The target is ketopantoate hydroxymethyltransferase from Paenibacillus.

Target sequence: MIPTTYLSELASFTNNRIAKVVVNESYAISSFSIKQVTAGTVEMEYVIPYGSVTEVTLIELKSQDDAVISSNAVYVPITSDTIIKQTIGIKGV

Starting binder sequence: QYEVTTINLPPNFKGSALLAYLLGKNAEEQIRVLRKKIKELEDSEDPDTREMVRFMRKGVEYLEENGGKEVVRVEQKLEIIRKQ

The two are predicted to dock like this:
Amino acid sequence: MIPTTYLSELASFTNNRIAKVVVNESYAISSFSIKQVTAGTVEMEYVIPYGSVTEVTLIELKSQDDAVISSNAVYVPITSDTIIKQTIGIKGV
Amino acid sequence: QYEVTTINLPPNFKGSALLAYLLGKNAEEQIRVLRKKIKELEDSEDPDTREMVRFMRKGVEYLEENGGKEVVRVEQKLEIIRKQ
């Protein structure tokens, strides 16, 4: 059985490595309104300002030294200041 | 008024030193990726990298002890909130 403490520690280590969100490889967000771990889940909240990009096609989580931690293709038109709540849940199955 | 959209993301961690193994479909694949990353990083002097390698070694131990019955899974989700 994989210990829940190991999973929570992995989530905490991941959260600590995530320094910024980079949208479309062009717009970086390093200010999070929420960035925390609950059990095995990394919880993040940030804002993509109106005017930063017309639409979001790629969301990447990066370390301070620009190592890619997560990279996902999406499609989100930005018609107003847009709040993103992003979670990474780590669990044993 | 505000519009909320939820997107479940297939996690893409291929570039992550620590998380890439979570894409493995079974314990054997997760162990293989972990051992590869450990080999690549074990000689690093960077304290954060050395701690990461310790986590990876523990992961191999737990997966091997479990006899392949349990794996680590990752789910990623976005909630997108904007004014209409």

All structures and binding outcomes described here come from a model, and none has been measured.

## Variant 1: positions 70 and 72

Changing the binder's Glu70 to Asp and Val72 to Ile is computed to be favorable. In a loop, Glu70 reaches both ends of the target chain and hydrogen bonds to the backbone of target Ile2. The shorter Asp stays against Ile2 but bonds to the backbone of target Met1. On the binder's second strand, Ile72 keeps valine's contact with target Leu7 and also reaches Ile2.

The extra carbon may improve hydrophobic packing, though neither substitution is tested alone. Both are carried forward in the working design.

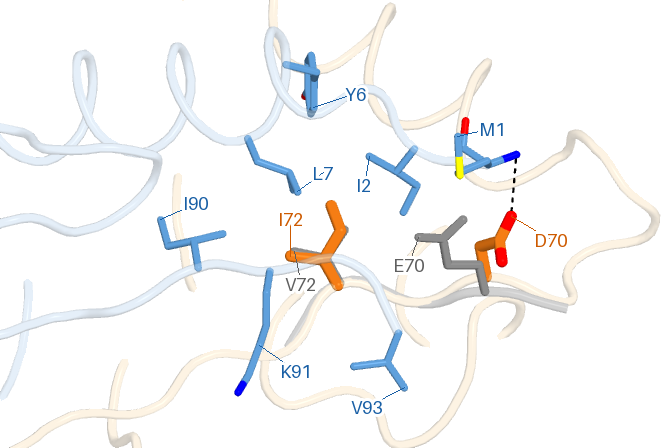
Glu70 to Asp and Val72 to Ile, with old side chains in gray, new ones in orange, and target residues including Met1, Ile2 and Leu7 in blue. Throughout, dashed lines are the polar contacts of just the one model drawn; a bond that most other predictions lack is treated as absent in the text.

## Variant 2: positions 9 and 55

With Leu9 to Phe and Phe55 to Ser, computed binding goes down sharply. Binder loop residue 9 keeps its contact with target Asn72 and adds Val74. On the binder's second helix, Phe55 lies against target Tyr6, Glu9, Leu10 and Phe13, whereas serine only grazes that helix. Binder Leu18 also loses target Leu10.

A small polar side chain probably covers this largely hydrophobic surface poorly, although Phe9 may share the blame. Neither substitution is kept.

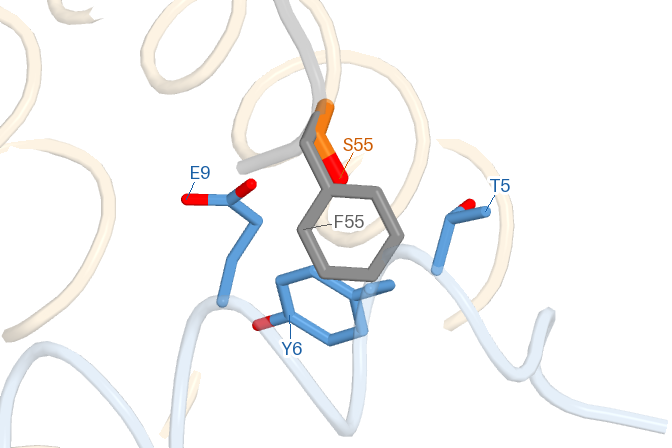
Phe55 to Ser near target Thr5, Tyr6 and Glu9, with the old binder laid onto the new pose.

## Variant 3: positions 9 and 77

Leu9 to His together with Lys77 to Leu makes the design far less likely to bind, by the model. In the working design, Leu9 rests on target Asn72, and Lys77, on the second strand, pairs its backbone with target Thr87. The variant cannot be placed reliably on the target, so there are no new contacts to interpret. Both substitutions are dropped.

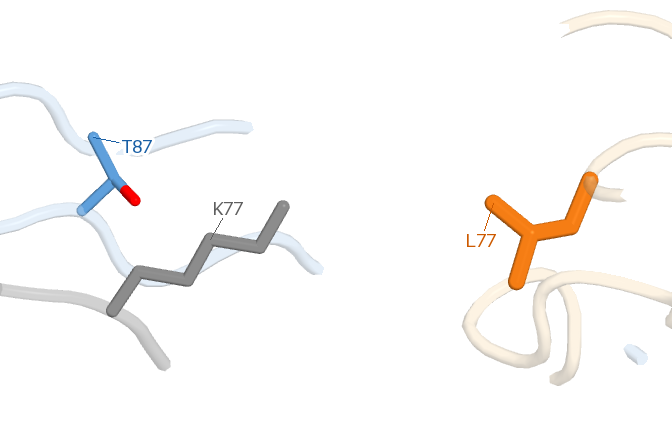
Lys77 to Leu near target Thr87, with the variant laid onto the earlier design's pose.

## Variant 4: position 81

Ile81 to Leu leaves computed binding about the same. Either side chain lets this strand position pair its backbone with target Ile83 and touch target Lys85. Leucine gives up the packing against Ile83, which binder Tyr2 picks up. The two isomers appear interchangeable here, and Ile81 stays.

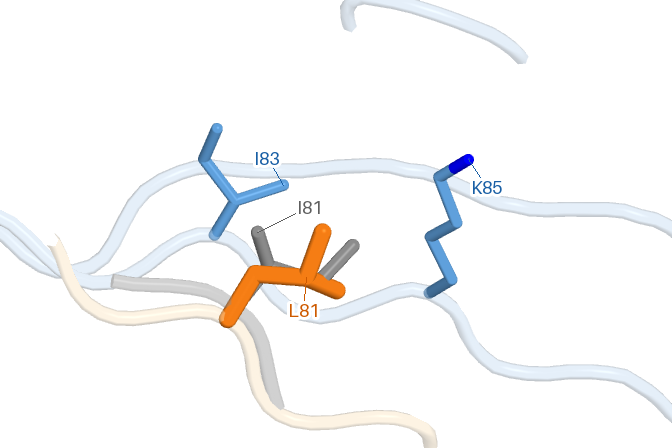
Ile81 to Leu beside target Ile83 and Lys85.

## Variant 5: positions 51 and 65

Glu51 to Ile and Glu65 to Leu, both in the second helix, are computed to be neutral as a pair. Isoleucine meets target Phe13 just as glutamate does, and position 65 has no lasting target contact in either form. The added hydrophobicity finds no new partner, which may be why it brings no benefit. The working design keeps both glutamates.

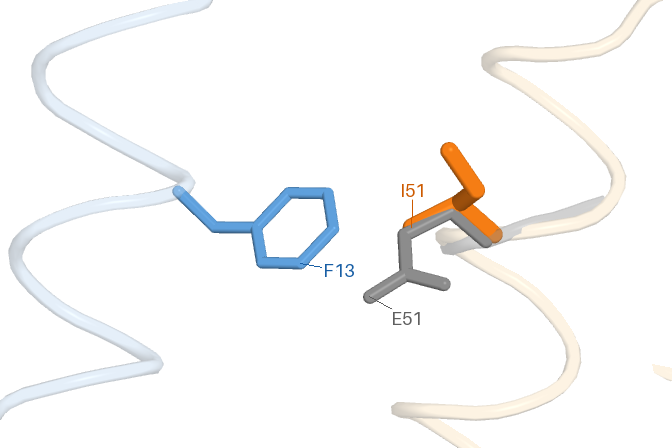
Glu51 to Ile next to target Phe13.

## Variant 6: positions 12 and 71

After Asn12 to Thr and Val71 to Ile, the design is about as likely to bind, by the model. Binder loop residue Asn12 hydrogen bonds to the backbone of target Ser71, while threonine only brushes Ser71 and Asn72. Binder strand position 71 keeps its backbone pairing with target Val93. The Asn12 bonds seem dispensable in this setting, but neither substitution is adopted.

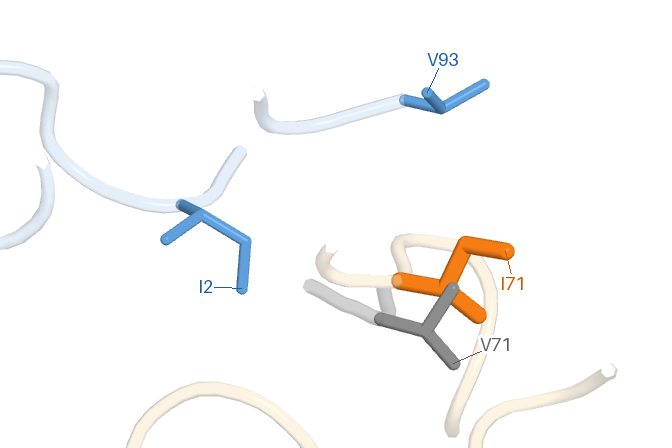
Val71 to Ile with target Ile2 and Val93.

## Variant 7: positions 71 and 73

Computed binding holds steady with Val71 to Ser and Arg73 to Lys. These binder strand residues still pair with target Val93 and Lys91, respectively, and lysine leans on Val93 as arginine does. Strand pairing uses main-chain atoms, which probably explains why position 71 accommodates valine, isoleucine and serine. The working design is unchanged.

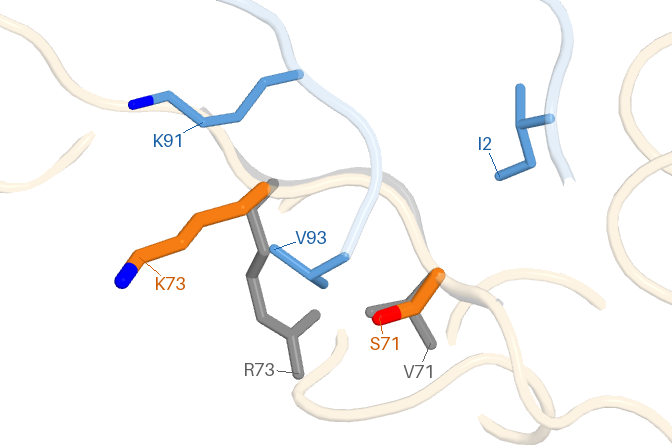
Val71 to Ser and Arg73 to Lys alongside target Ile2, Lys91 and Val93.

## Variant 8: position 17

Computed binding goes up with Ala17 to Ser. Alanine at this loop position makes no consistent target contact, but serine sits against target Ile69. Nearby, binder Phe13 gains target Ile69, binder Lys14 gains target Val68, and binder Asn12 hydrogen bonds to target Asn72. Some contacts are lost, including that of binder Ser16 with Ile69.

A small hydroxyl-bearing side chain may favor a loop shape that better fits this stretch of the target. Ser17 joins the working design.

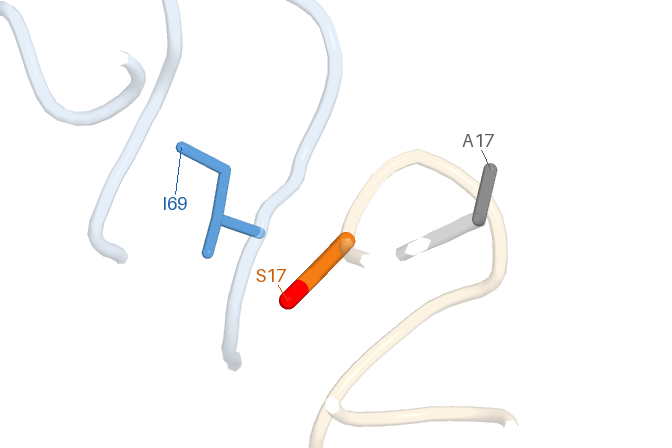
Ala17 to Ser beside target Ile69.

## Variant 9: positions 14 and 22

The loop substitutions Lys14 to Glu and Leu22 to Thr are computed to be unfavorable. Glu14 retains the backbone bond to target Ile69 and the contact with Val68, but neither it nor binder Phe13 keeps its packing against Ile69. Thr22 lacks leucine's faint contact with target Leu10.

Poorer coverage of Ile69, the charge reversal or the loss of a hydrophobic leucine could each outweigh contacts gained elsewhere. The pair is discarded.

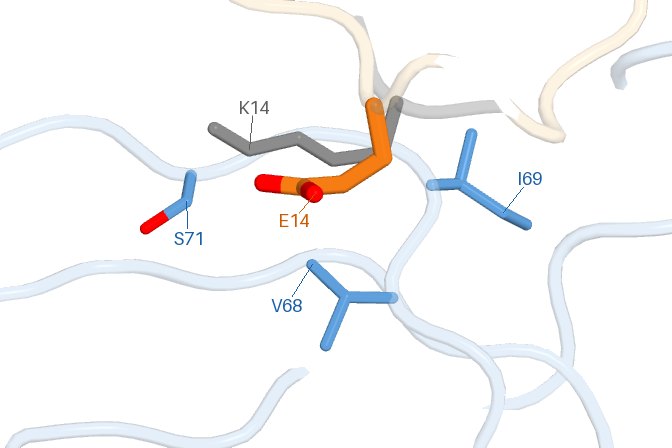
Lys14 to Glu near target Val68, Ile69 and Ser71.

## Variant 10: position 63

Leu63 to Glu makes no real difference to computed binding. From the second helix, leucine rests against target Ile2, which glutamate only skims. Since even a charged replacement is tolerated, this hydrophobic contact probably contributes little. Leu63 remains.

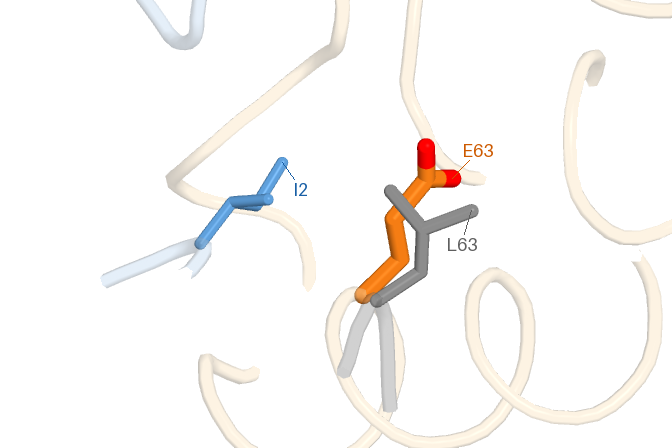
Leu63 to Glu next to target Ile2.

## Variant 11: position 77

On its own, Lys77 to Leu is computed to be strongly unfavorable. Again the model finds no dependable arrangement of the complex, so this substitution could account for variant 3 without His9.

The contacts do not explain the loss, because leucine could in principle make the same backbone bond to target Thr87. Lysine's charge or polarity may help the binder's strand fold or align, and Lys77 is retained.

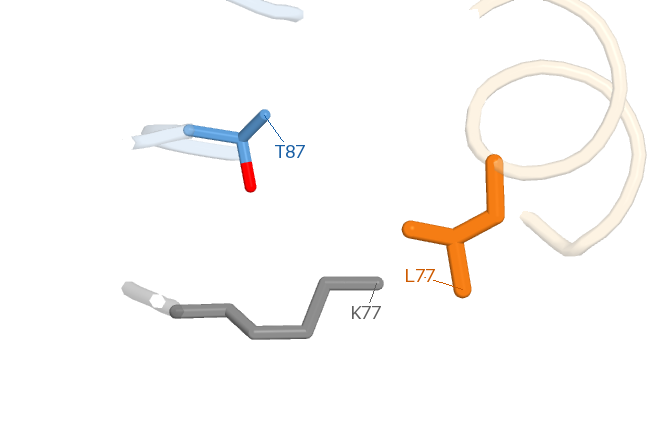
Lys77 to Leu and target Thr87, with the variant superimposed on the earlier design's pose.

## Variant 12: position 48

With Asp48 to Glu, the design is no more or less likely to bind, by the model. Aspartate in the second helix hardly reaches target Phe13. The longer glutamate lies against it and forms a salt bridge with target Arg17. Surface salt bridges compete with water and restrict flexible side chains, which may cancel the gain. Asp48 stays.

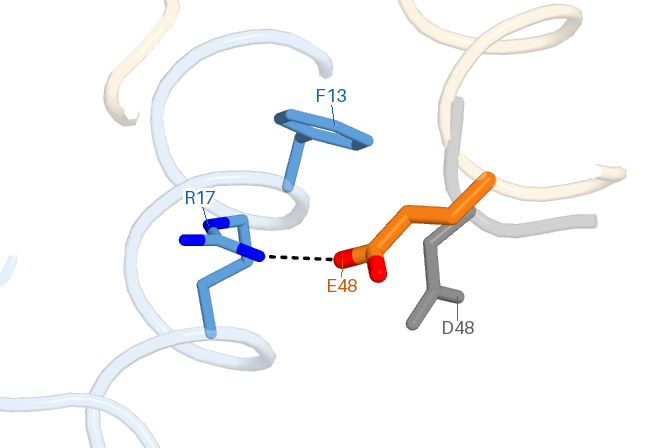
Asp48 to Glu with target Phe13 and Arg17.

## Variant 13: position 55

Phe55 to Leu makes the design more likely to bind, by the model. Leucine preserves this helix position's backbone hydrogen bond to target Tyr6 and its contacts with target Glu9 and Phe13. It no longer reaches target Leu10, but neighboring binder Arg54 gains a salt bridge to Glu9.

Leucine may let the helices settle together more comfortably while supplying hydrophobic cover that the serine of variant 2 lacks. Leu55 enters the working design.

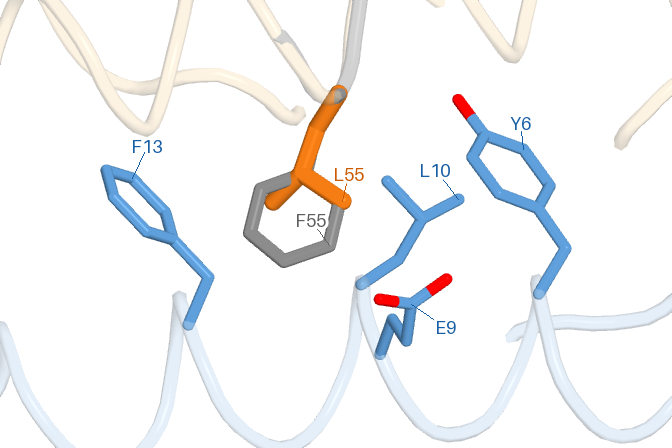
Phe55 to Leu among target Tyr6, Glu9, Leu10 and Phe13.

## Variant 14: position 74

Val74 to Leu is computed to be neutral. Valine on the second strand has only glancing contact with target Ile88 and Gly89, while leucine extends to target Ile90. Meanwhile, binder Phe13 loses target Ile69, so gains and losses may offset each other. Val74 is kept.

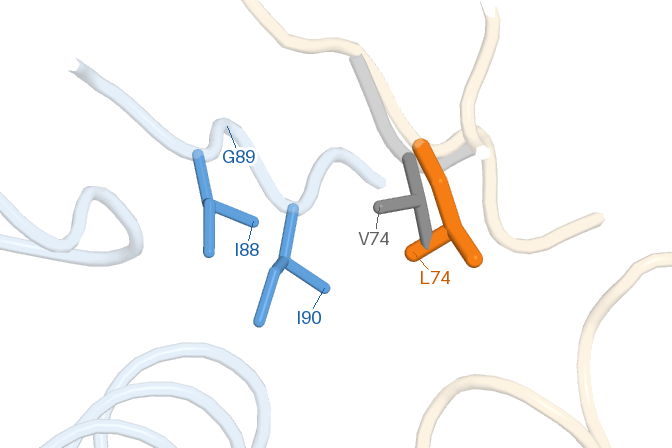
Val74 to Leu near target Ile88, Gly89 and Ile90.

## Variant 15: positions 75 and 83

Computed binding scarcely moves with Glu75 to Phe and Lys83 to Tyr. On the second strand, Phe75 maintains the backbone pairing with target Gly89 and adds packing there. Tyr83, like lysine, only grazes target Ser80. Neither ring appears to find a pocket to fill, and neither is carried forward.

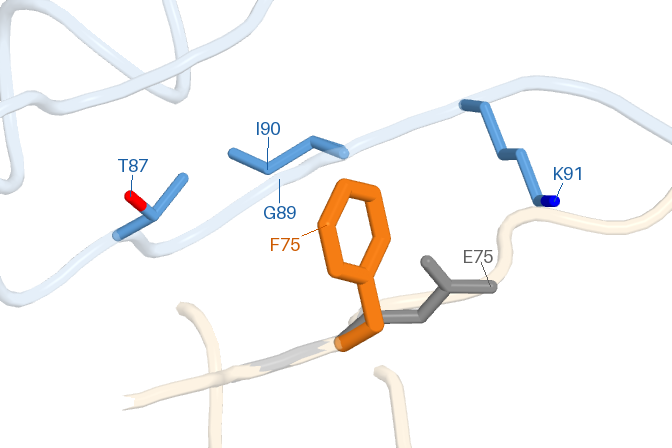
Glu75 to Phe beside target Thr87, Gly89, Ile90 and Lys91.

## Variant 16: position 73

Arg73 to Lys, now alone, leaves computed binding level. The backbone bond to target Lys91 and the contact with target Val93 both persist. As variant 7 suggests, either long, positively charged side chain seems adequate. The working design keeps arginine.

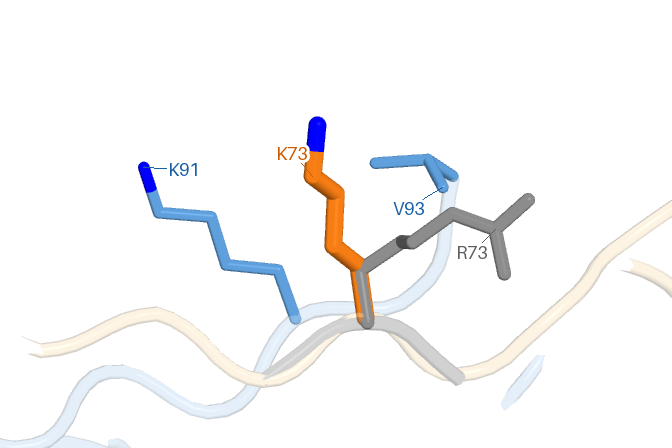
Arg73 to Lys with target Lys91 and Val93.

## Variant 17: positions 7 and 13

Combining Ile7 to Tyr with Phe13 to Tyr in the binder sends computed binding down. On the first strand, Tyr7 trades a marginal contact with target Val76 for a hydrogen bond to the backbone of target Tyr75. In the loop, Tyr13 still meets target Ser70 and Ile88 but loses Ile69, and nearby hydrogen bonds rearrange.

A hydroxyl may be costly to bury near these isoleucines, though the bulkier Tyr7 could also be responsible. Both are set aside.

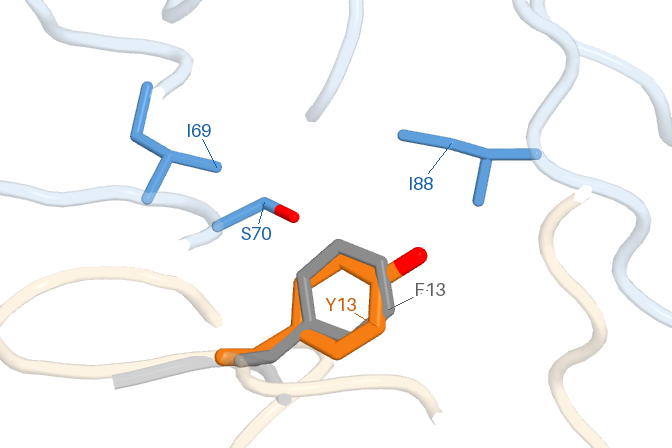
Binder Phe13 to Tyr near target Ile69, Ser70 and Ile88.

## Variant 18: position 59

Gly59 to Tyr leaves the design about equally likely to bind, by the model. Glycine in the second helix offers a backbone hydrogen bond to target Tyr6, whereas tyrosine lies against target Ile2 and Tyr6. Binder Asn66 also loses its bond to target Met1. The new packing may simply balance the lost hydrogen bonds, and Gly59 remains.

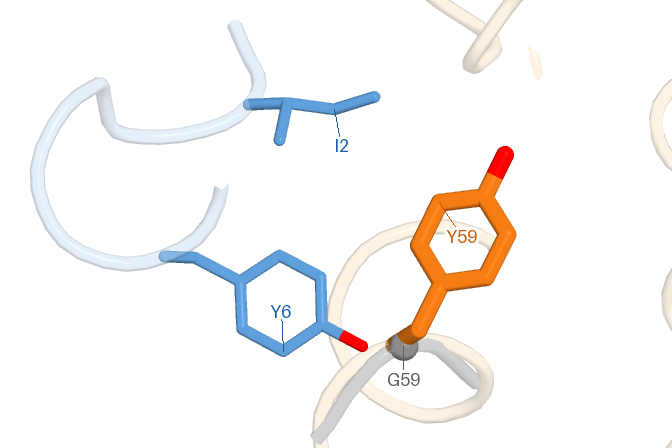
Gly59 to Tyr next to target Ile2 and Tyr6.

## Variant 19: position 63

Leu63 to Gln is computed to be neither favorable nor unfavorable. Both side chains make only slight contact with target Ile2. At target Met1, binder Asp70 gains a contact and binder Asn66 loses its hydrogen bond. As with glutamate, position 63 looks peripheral, and leucine is kept.

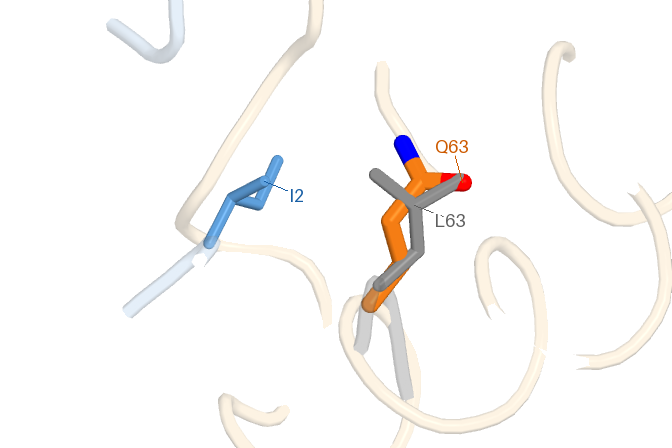
Leu63 to Gln beside target Ile2.

## What the predictions favor

The best design overall carries Ala17 to Ser, Phe55 to Leu, Glu70 to Asp and Val72 to Ile. By the model, it is far more likely to bind than the starting design, and its interface is predicted with confidence.

Final binder sequence: QYEVTTINLPPNFKGSSLLAYLLGKNAEEQIRVLRKKIKELEDSEDPDTREMVRLMRKGVEYLEENGGKDVIRVEQKLEIIRKQ

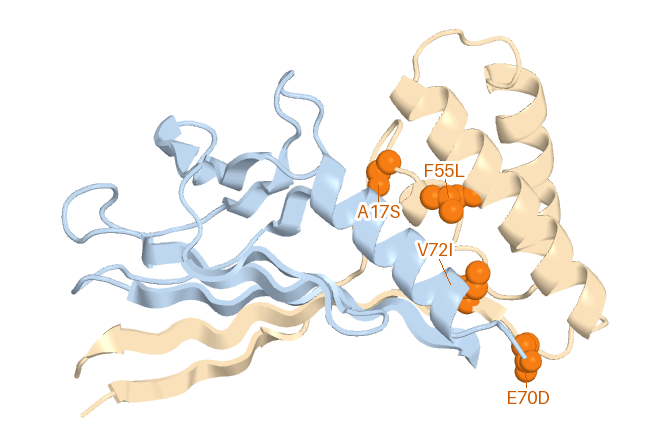
The whole final complex, with the target in pale blue, the binder in pale orange, and side chains that differ from the start as orange spheres.

The predictions favor a binder strand whose odd-numbered residues from 71 to 81 pair their backbones with the target strand from Val93 back to Ile83. Binder positions 71, 73, 75 and 81 tolerate the substitutions tried, but position 77 should keep lysine and avoid leucine. At the start of the strand, Asp70 and Ile72 together suit target Met1 and Ile2.

Against the target helix bearing Tyr6, Glu9 and Phe13, the model prefers a medium-sized hydrophobic residue at binder position 55, with Arg54 and Lys58 forming salt bridges to Glu9. Around target Ile69, it favors a binder loop with a small polar Ser17, an aromatic Phe13 and a long, basic Lys14.

Ser55, Tyr13 and Glu14 are best avoided in the binder, though each appears only in an unfavorable pair, so their partners Phe9, Tyr7 and Thr22 are also suspect. Extra bulk at positions 59, 74 or 75, or a salt bridge from position 48, adds contacts without improving predicted binding.